Mutating a nanobody against a Psychromonas PEP-CTERM protein

The starting design is a nanobody that lies along an exposed strand of its target, a PEP-CTERM protein-sorting domain-containing protein from Psychromonas. None of these binders has been made or assayed, so all structures and binding effects are computed.

Target: MKKSISLLATSMALLLATGTASARLIDGRIDFVGAAMIVTNSTEVISFDFDGTTLVSNFDGLVTGDFDGLESTAAPFTDFNVSDTAPIPLWTAGTFTFNITSFTKNQVTGGYLGDAVIGGTGIISSTDMNLDDTAGIWKLTAQGNKNLVSFSSTTVPAPAGAALLGLGLLGFGFARRNKKAS

Starting nanobody: DVQLVESGGGLVQPGGSLRLSCAASGRISSTTIFGWFRQAPGKAREFVVAIYKGRPLNDAVSLEGRFTISRDNAKNTVYLQINSLRPEDTAVYYCASTDGYPIVSYNDEEAYDYWGQGTLVTVSS

Modelled complex:
């Protein structure tokens, strides 16, 4: 009897502790367009220098979820070198900030007039207390010539492994198998 | 427009050192990339080293540690310190620059818009 009550009380205390964490992960997609100077070698980007105004895209479907309403607003990007120590500031938009944690793709094609693709992982944060820091993936593509380089960038939240495991551990272990199938 | 004038070349003995200078004038900014190239007799021009925002940009093939690039922003002058000179370093050394919003491949001579006339370095054998 005491053992069963103690186990129930422990379970209820754990549920109450998790219930007091009311913040949720950031969800949606945010895209950007701008101009830059890119220093490369024959295969990789070395640095990205953002000069002038970067804007949140206003194209349909490219700004969704918690980023709704940011379309066409200024989104300062921060110059970076791929050798910088993480976390590396990348952008701010509205209440949101994104910091790079890793580079998982870095590719240049087509010589000095070619295209660049760079991307990886990072953390999205917000000054909104209802939104938790959220793992994200980012990608930046650039194309141009000697007169103009334009870029576009996409940031999307990625499911945090710990948050998904937390929901699975507190819910039903069998729900993981069903989610994996869908 | 940018104008580049190299100086400091000359005749040196093996194991000696030289400091080459590149005086830059015209439209120079903090985003200007400066490169040093060299051309030995009968050979293609080749990349040596570049500098961007105070950061050296090396090619792995040329990372012997004998070449040191620096920039004096107050004088708009770029330097190339060459140490432990060898007969194989005999070449005309060119300063080049580029600035703007392209994808810049810093080790490709086609990325550079402005060139100096060069300065001759001769290392006696």
């Amino acid at each position: 009897m005491k053992k069963s009550i103690s186990l129930l009380a422990t379970s209820m205390a754990l549920l109450l502790a998790t219930g007091t964490a009311s913040a949720r992960l950031i969800d949606g997609r945010i895209d950007f367009v701008g101009a830059a100077m890119i220093v490369t070698n024959s295969t990789e980007v070395i640095s990205f220098d953002f000069d002038g105004t970067t804007l949140v895209s206003n194209f349909d479907g490219l700004v969704t979820g918690d980023f709704d309403g940011l379309e066409s607003t200024a989104a300062p990007f921060t110059d970076f070198n791929v050798s910088d120590t993480a976390p590396i500031p990348l952008w701010t938009a509205g209440t949101f900030t994104f910091n790079i944690t890793s580079f998982t793709k870095n590719q240049v094609t087509g010589g000095y007039l070619g295209d660049a693709v760079i991307g990886g992982t990072g953390i999205i944060s917000s000054t909104d207390m209802n939104l938790d820091d959220t793992a994200g993936i980012w990608k930046l593509t650039a194309q141009g010539n000697k007169n103009l380089v334009s870029f576009s960038s996409t940031t999307v939240p990625a499911p945090a492994g710990a948050a998904l495991l937390g929901l699975g551990l507190l819910g039903f272990g069998f729900a993981r198998r069903n989610k994996k199938a869908s | 427009d940018v104008q580049l004038v190299e100086s400091g070349g000359g005749l040196v003995q093996p194991g000696g050192s030289l400091r080459l200078s590149c005086a830059a004038s015209g439209r120079i900014s903090s985003t200007t990339i400066f490169g040093w190239f060299r051309q030995a007799p009968g050979k293609a021009r080749e990349f040596v080293v570049a500098i961007y925002k105070g950061r050296p940009l090396n090619d792995a093939v040329s990372l012997e540690g004998r070449f040191t690039i620096s920039r004096d922003n107050a004088k708009n002058t770029v330097y190339l310190q060459i140490n432990s000179l060898r007969p194989e370093d005999t070449a005309v050394y060119y300063c080049a620059s580029t600035d703007g919003y392209p994808i810049v491949s810093y080790n490709d001579e086609e990325a550079y818009d402005y060139w100096g006339q060069g300065t001759l370095v001769t290392v006696s054998s």

Numbering runs sequentially along each chain, without an antibody numbering scheme. In the binder's CDR3, P102, V104 and Y106 form backbone hydrogen bonds with target I38 and T40, while Y101 meets target A36, M37 and D51, I103 touches target V149, and E110 and A111 rest against target Y112. CDR1's I33 and CDR2's Y52 cover target M37 and V39. Also in CDR2, Y52 hydrogen-bonds to target D49, K53 forms salt bridges with target D49 and D79, and R55 lies against target N81.

Every mutation is in the binder, and each variant is built on and compared with the incumbent, the best design so far.

What does S105→V in CDR3 do?

Result: Predicted affinity rises, and the variant becomes the incumbent. Serine only grazes target T40, N41, S42 and Y112, whereas valine settles against S42 and Y112. Its branched, nonpolar side chain probably fills the space beside the target's aromatic ring better, and that shape also suits an extended backbone. Binder Y101 comes away from target M37.

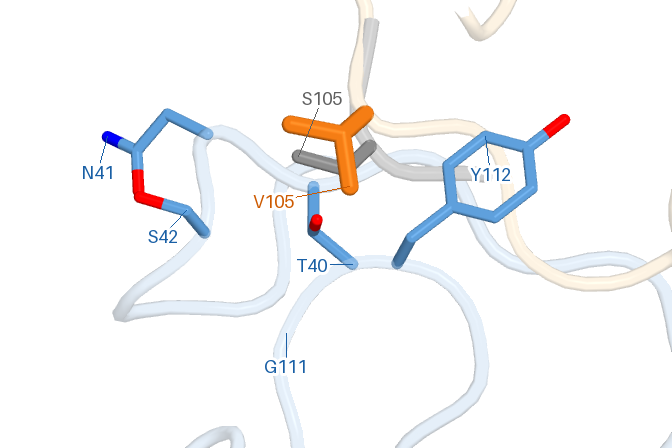
S105→V beside target T40, N41, S42 and Y112, with the old side chain gray, the new one orange and target residues blue. Each close-up shows one of several predicted models, with close polar atoms joined by dashes; the text goes by what most predictions agree on, which may be fewer bonds.

How does Y106→D in CDR3 fare?

Result: The calculation strongly disfavors it. Tyrosine spreads over target V39, T40, N41 and I46, and with aspartate no reliable binding pose emerges. A short, charged side chain is presumably a poor replacement for a ring covering the hydrophobic V39 and I46.

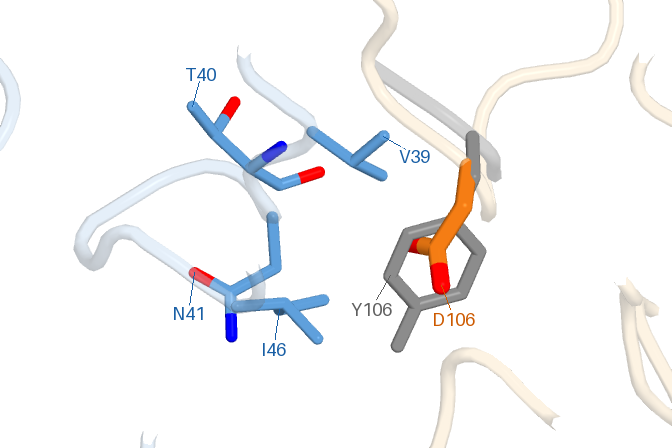
Y106→D with target V39, T40, N41 and I46.

What about V104→T/Y106→P, both in CDR3?

Result: Predicted affinity falls sharply. Both original residues pair with the target's backbone, and the variant cannot be placed with confidence. Threonine keeps valine's shape but adds polarity, while proline removes both the aromatic ring and the backbone NH. Proline is the likelier culprit, though the two are not separated.

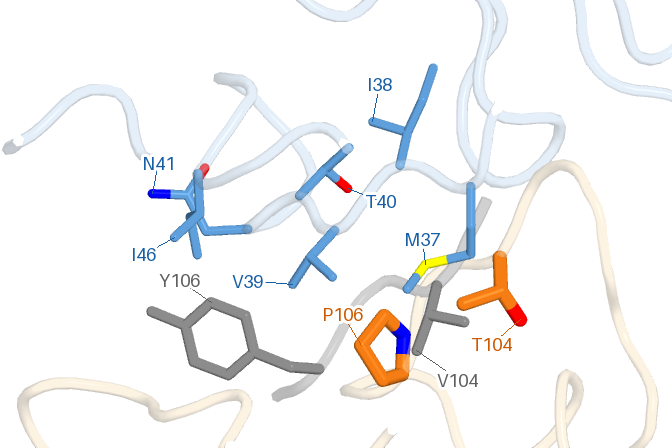
V104→T/Y106→P along target M37 through N41, with I46.

What follows from T31→S in CDR1 together with Y106→S?

Result: This pair is heavily disfavored by the calculation, and again no dependable pose appears. Binder T31 has no lasting contact to lose, so suspicion falls on position 106, where serine is too small to cover target V39 and I46.

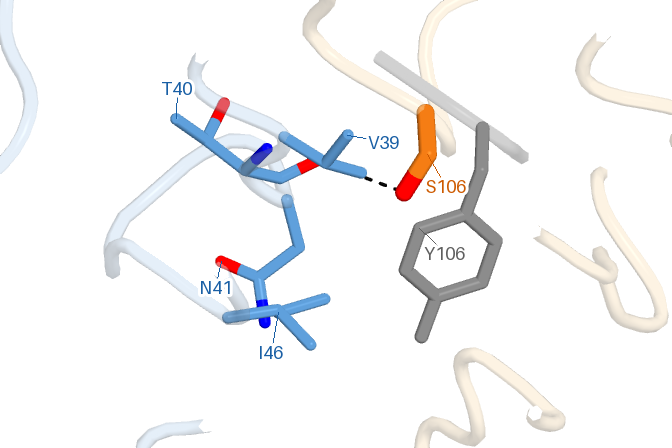
Y106→S near target V39, T40, N41 and I46.

What is the effect of Y101→F in CDR3?

Result: Predicted affinity is essentially unchanged, and the incumbent stays. The incumbent's tyrosine leans on target K146, while phenylalanine lies on target M37, and binder V105 picks up target N41. The hydroxyl seems dispensable, with one ring contact traded for a comparable one.

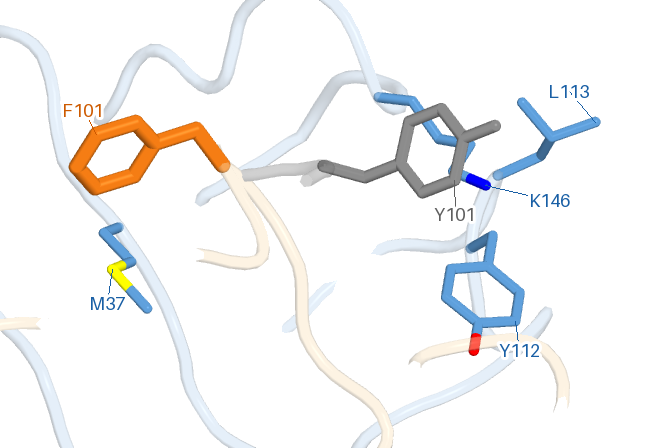
Y101→F among target M37, Y112, L113 and K146.

How does T31→D/Y106→N compare?

Result: There is a large drop in predicted affinity. Position 31 makes no lasting contact in either form. Asparagine keeps the backbone bond to target T40 but loses tyrosine's side-chain packing, and binder K53 loses its salt bridge to target D79. Binder Y52 and L57 gain contacts with target M37 and V39, respectively. With the other substitutions at 106, this suggests that backbone pairing cannot stand in for the ring.

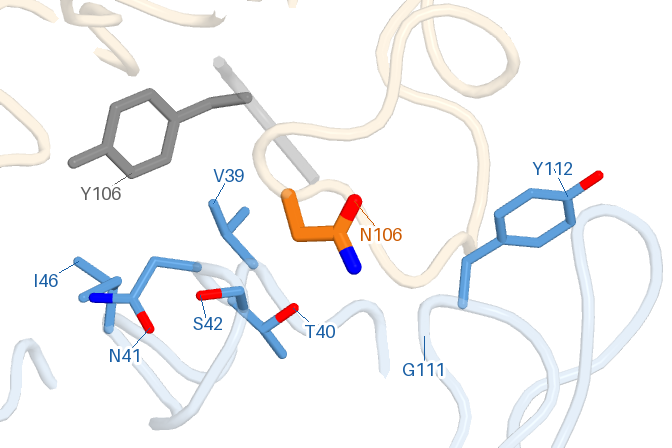
Y106→N with target V39, T40, N41, S42 and I46.

What happens with P102→L/I103→G in CDR3?

Result: The calculation disfavors the variant by a wide margin. The incumbent's proline nestles against target K146 through V149, and its isoleucine touches target G114 and V149. The variant has no trustworthy pose. Glycine removes a hydrophobic side chain and loosens the backbone, which could explain the loss, but leucine's part cannot be read from this pair.

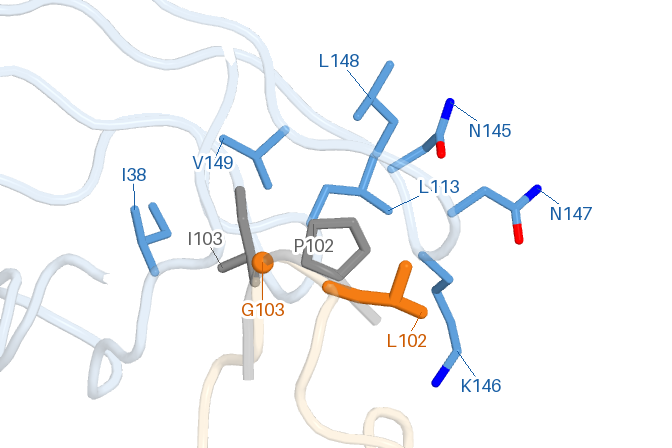
P102→L/I103→G near target I38, L113 and N145 through V149.

Where does Y101→G/V104→I/V105→S, all in CDR3, leave the design?

Result: Predicted affinity falls. Glycine gives up the contact with target K146. Isoleucine preserves the backbone bonds and reaches target M37, while serine exchanges packing against target S42 and Y112 for a hydrogen bond to the backbone of N41. Reversing the earlier gain at 105 plausibly contributes, although the other mutations may share the cost.

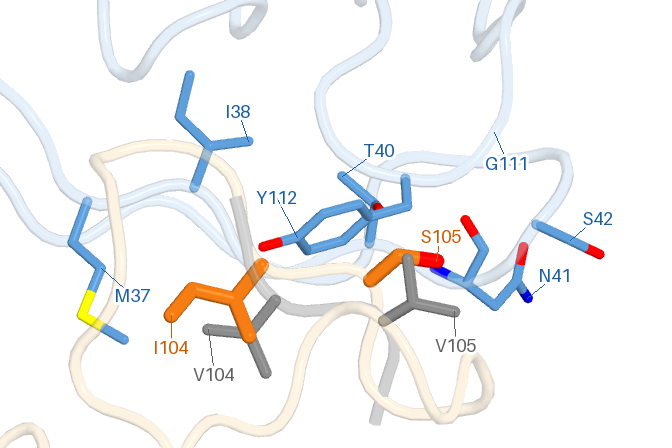
V104→I/V105→S with target M37, I38, T40, S42 and Y112.

What comes of Y52→D/Y101→H, in CDR2 and CDR3?

Result: The calculation favors the pair, which joins V105 in the new incumbent. Histidine lies against target Y112, where tyrosine touched target K146, and binder T31 now reaches target M37. Aspartate abandons tyrosine's packing on target V39 and hydrogen bond to target D49, and puts a negative charge near that acidic residue. This looks costly, so the contacts do not readily explain the gain, and neither mutation can be credited alone.

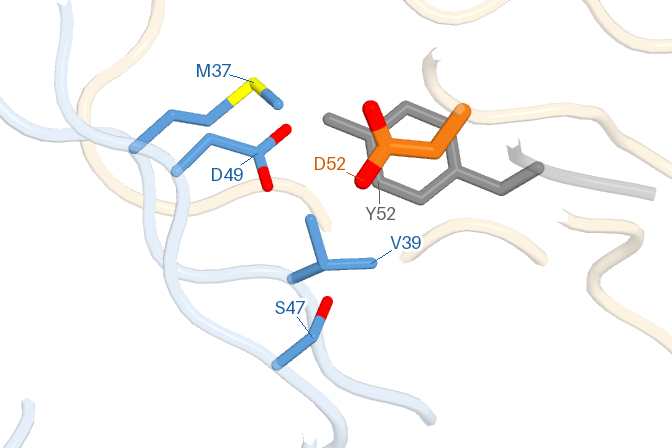
Y52→D with target M37, V39, S47 and D49.

What does I103→D do by itself?

Result: Predicted affinity drops steeply. In this incumbent, isoleucine sits among target Y112, D115, A116 and G144, and with aspartate no convincing pose is found. The likely reason is that a charge replaces hydrophobic packing, and does so near the target's similarly charged D115.

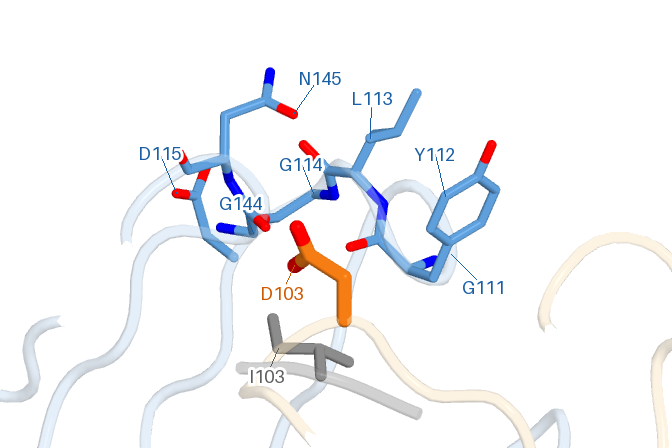
I103→D laid onto the earlier design's pose, with target G111 through D115, G144 and N145.

What is the outcome of D52→G?

Result: It is disfavored by the calculation. Glycine removes the like charge near target D49 but makes no lasting contact. Binder K53 and R55 gain contacts with target D79 and N81, respectively, while binder V105 loses target T40. Relieving the apparent repulsion is not enough, perhaps because glycine makes CDR2 too flexible.

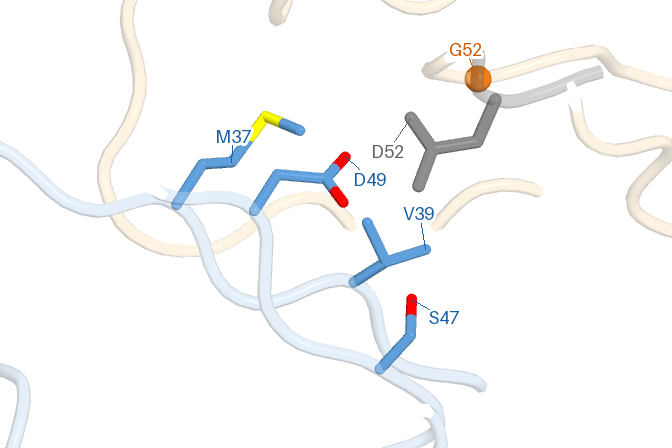
D52→G near target M37, V39, S47 and D49.

How does restoring two starting residues, D52→Y/V105→S, turn out?

Result: Predicted affinity declines. Tyrosine again covers target M37 and V39 and hydrogen-bonds to target D49. Serine bonds to the backbone of target N41 but surrenders valine's packing on target T40, S42, G111 and Y112. The loss fits the earlier preference for valine and leaves the choice between tyrosine and aspartate at 52 unsettled.

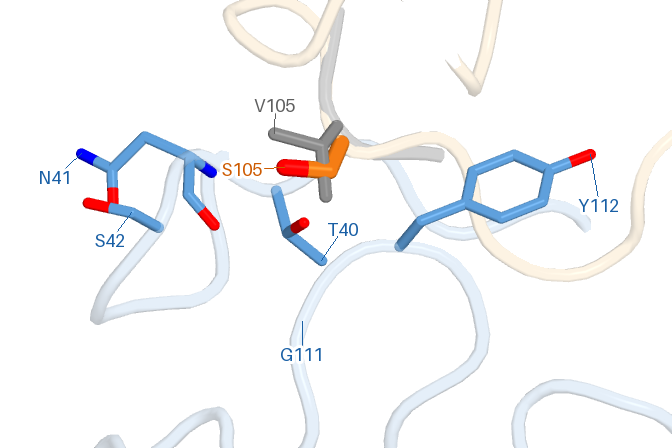
V105→S beside target T40, N41, S42, G111 and Y112.

What does K53→S in CDR2 change?

Result: The calculation strongly disfavors this mutation. Lysine lies along target D49 and forms a salt bridge with target D79, whereas serine holds no contact with the target. A long, positive side chain appears well suited to this acidic patch, and it may also offset the charge of binder D52.

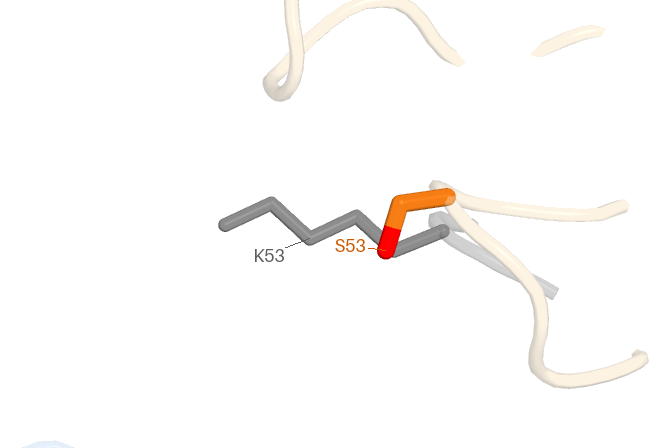
K53→S with the old binder laid onto the new pose and no target residue close enough to be drawn.

How does R55→Y/P102→L/N107→L, spanning CDR2 and CDR3, fare?

Result: Predicted affinity rises, and all three mutations enter the incumbent. Tyrosine keeps arginine's contact with target N81 and hydrogen-bonds to target D84. L102 fits against target M37, N147, L148 and V149, retains the backbone bond to target I38 and adds one to target K146, possibly through the NH that proline lacks. L107 rests on target N41, which asparagine only brushed, and binder D52 gains a hydrogen bond to target S47.

Credit belongs to the set. Still, leucine is compatible with position 102 here, which points toward glycine as the trouble in P102→L/I103→G.

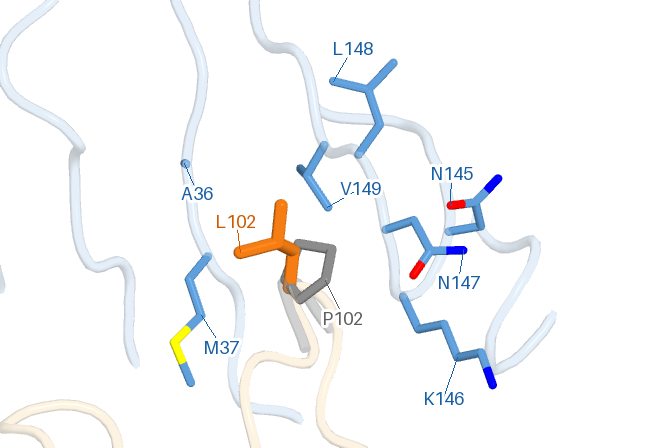
P102→L with the old binder laid onto the new pose, showing target A36, M37 and N145 through V149.

What follows from Y55→W/I103→Q/E110→D?

Result: Predicted affinity is much lower. Tryptophan spreads over target S47 and D79 through N81 but loses the hydrogen bond to target D84. Glutamine leaves isoleucine's site against target Y112, N145 and V149 for I38 and L113, and the shorter aspartate no longer reaches target Y112. A polar residue at 103 fits the earlier losses there, though any of the three could contribute.

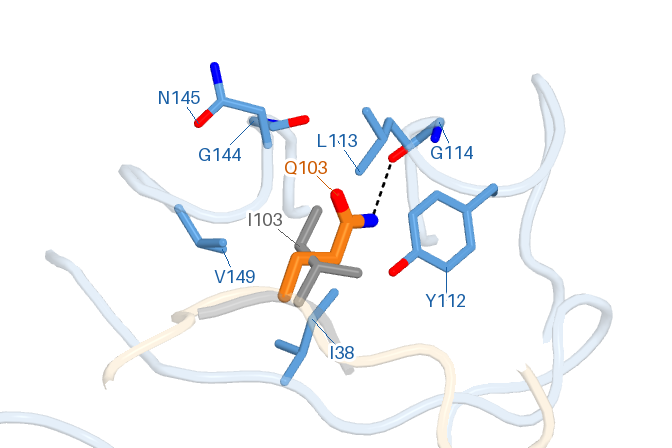
I103→Q among target I38, Y112, L113, N145 and V149.

What about G100→S/V104→I/L107→S, all in CDR3?

Result: The variant is heavily disfavored by the calculation. S100 only skims target M37, isoleucine keeps the backbone bonds while adding contact with target M37 and V39, and S107 loses target N41. Binder D52 again lies near the like charge of target D49. These changes do not clearly explain so large a fall, though replacing glycine may strain the loop.

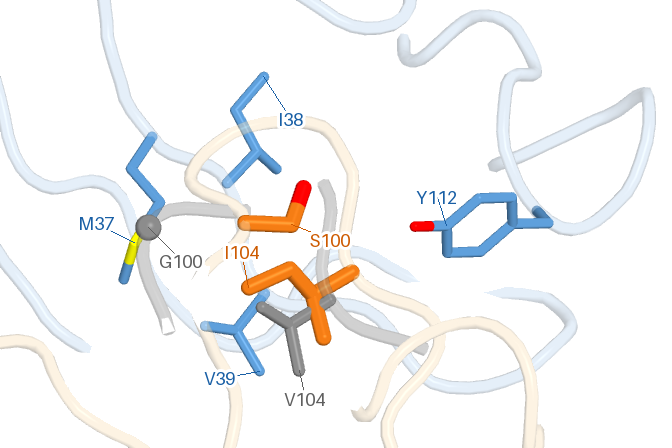
G100→S/V104→I with target M37, I38, V39 and Y112.

The best design overall carries Y52→D/R55→Y/Y101→H/P102→L/S105→V/N107→L. The calculation favors it far above the start and models its interface with confidence.

Final nanobody: DVQLVESGGGLVQPGGSLRLSCAASGRISSTTIFGWFRQAPGKAREFVVAIDKGYPLNDAVSLEGRFTISRDNAKNTVYLQINSLRPEDTAVYYCASTDGHLIVVYLDEEAYDYWGQGTLVTVSS

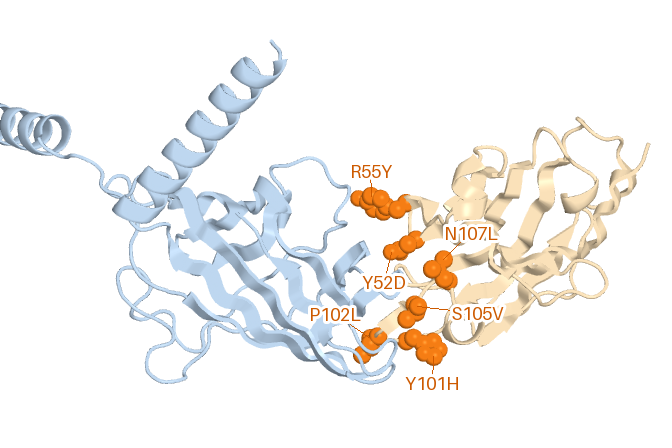
The whole final complex, with the target pale blue, the binder pale orange and side chains that differ from the start as orange spheres.

For this target, the predictions favor a CDR3 that pairs its backbone with target I38 and T40 through binder positions 102, 104 and 106, with hydrophobic side chains packed around that pairing. They favor tyrosine at 106 over target V39 and I46, isoleucine at 103 against target Y112 and V149, and valine at 105 beside target S42 and Y112. In CDR2, they favor a positively charged lysine at 53 facing the target's acidic D49 and D79.

Binder L102, L107 and Y55 are supported only as a group, and D52 and H101 arrive as a pair, with aspartate preferred to glycine at 52. Position 101 tolerates several rings. Valine is the safer choice at 104, although its replacements always come with other mutations. The predictions argue against small or polar substitutes for Y106, against charge, polarity or glycine at 103, and against trading K53 for a short, neutral side chain.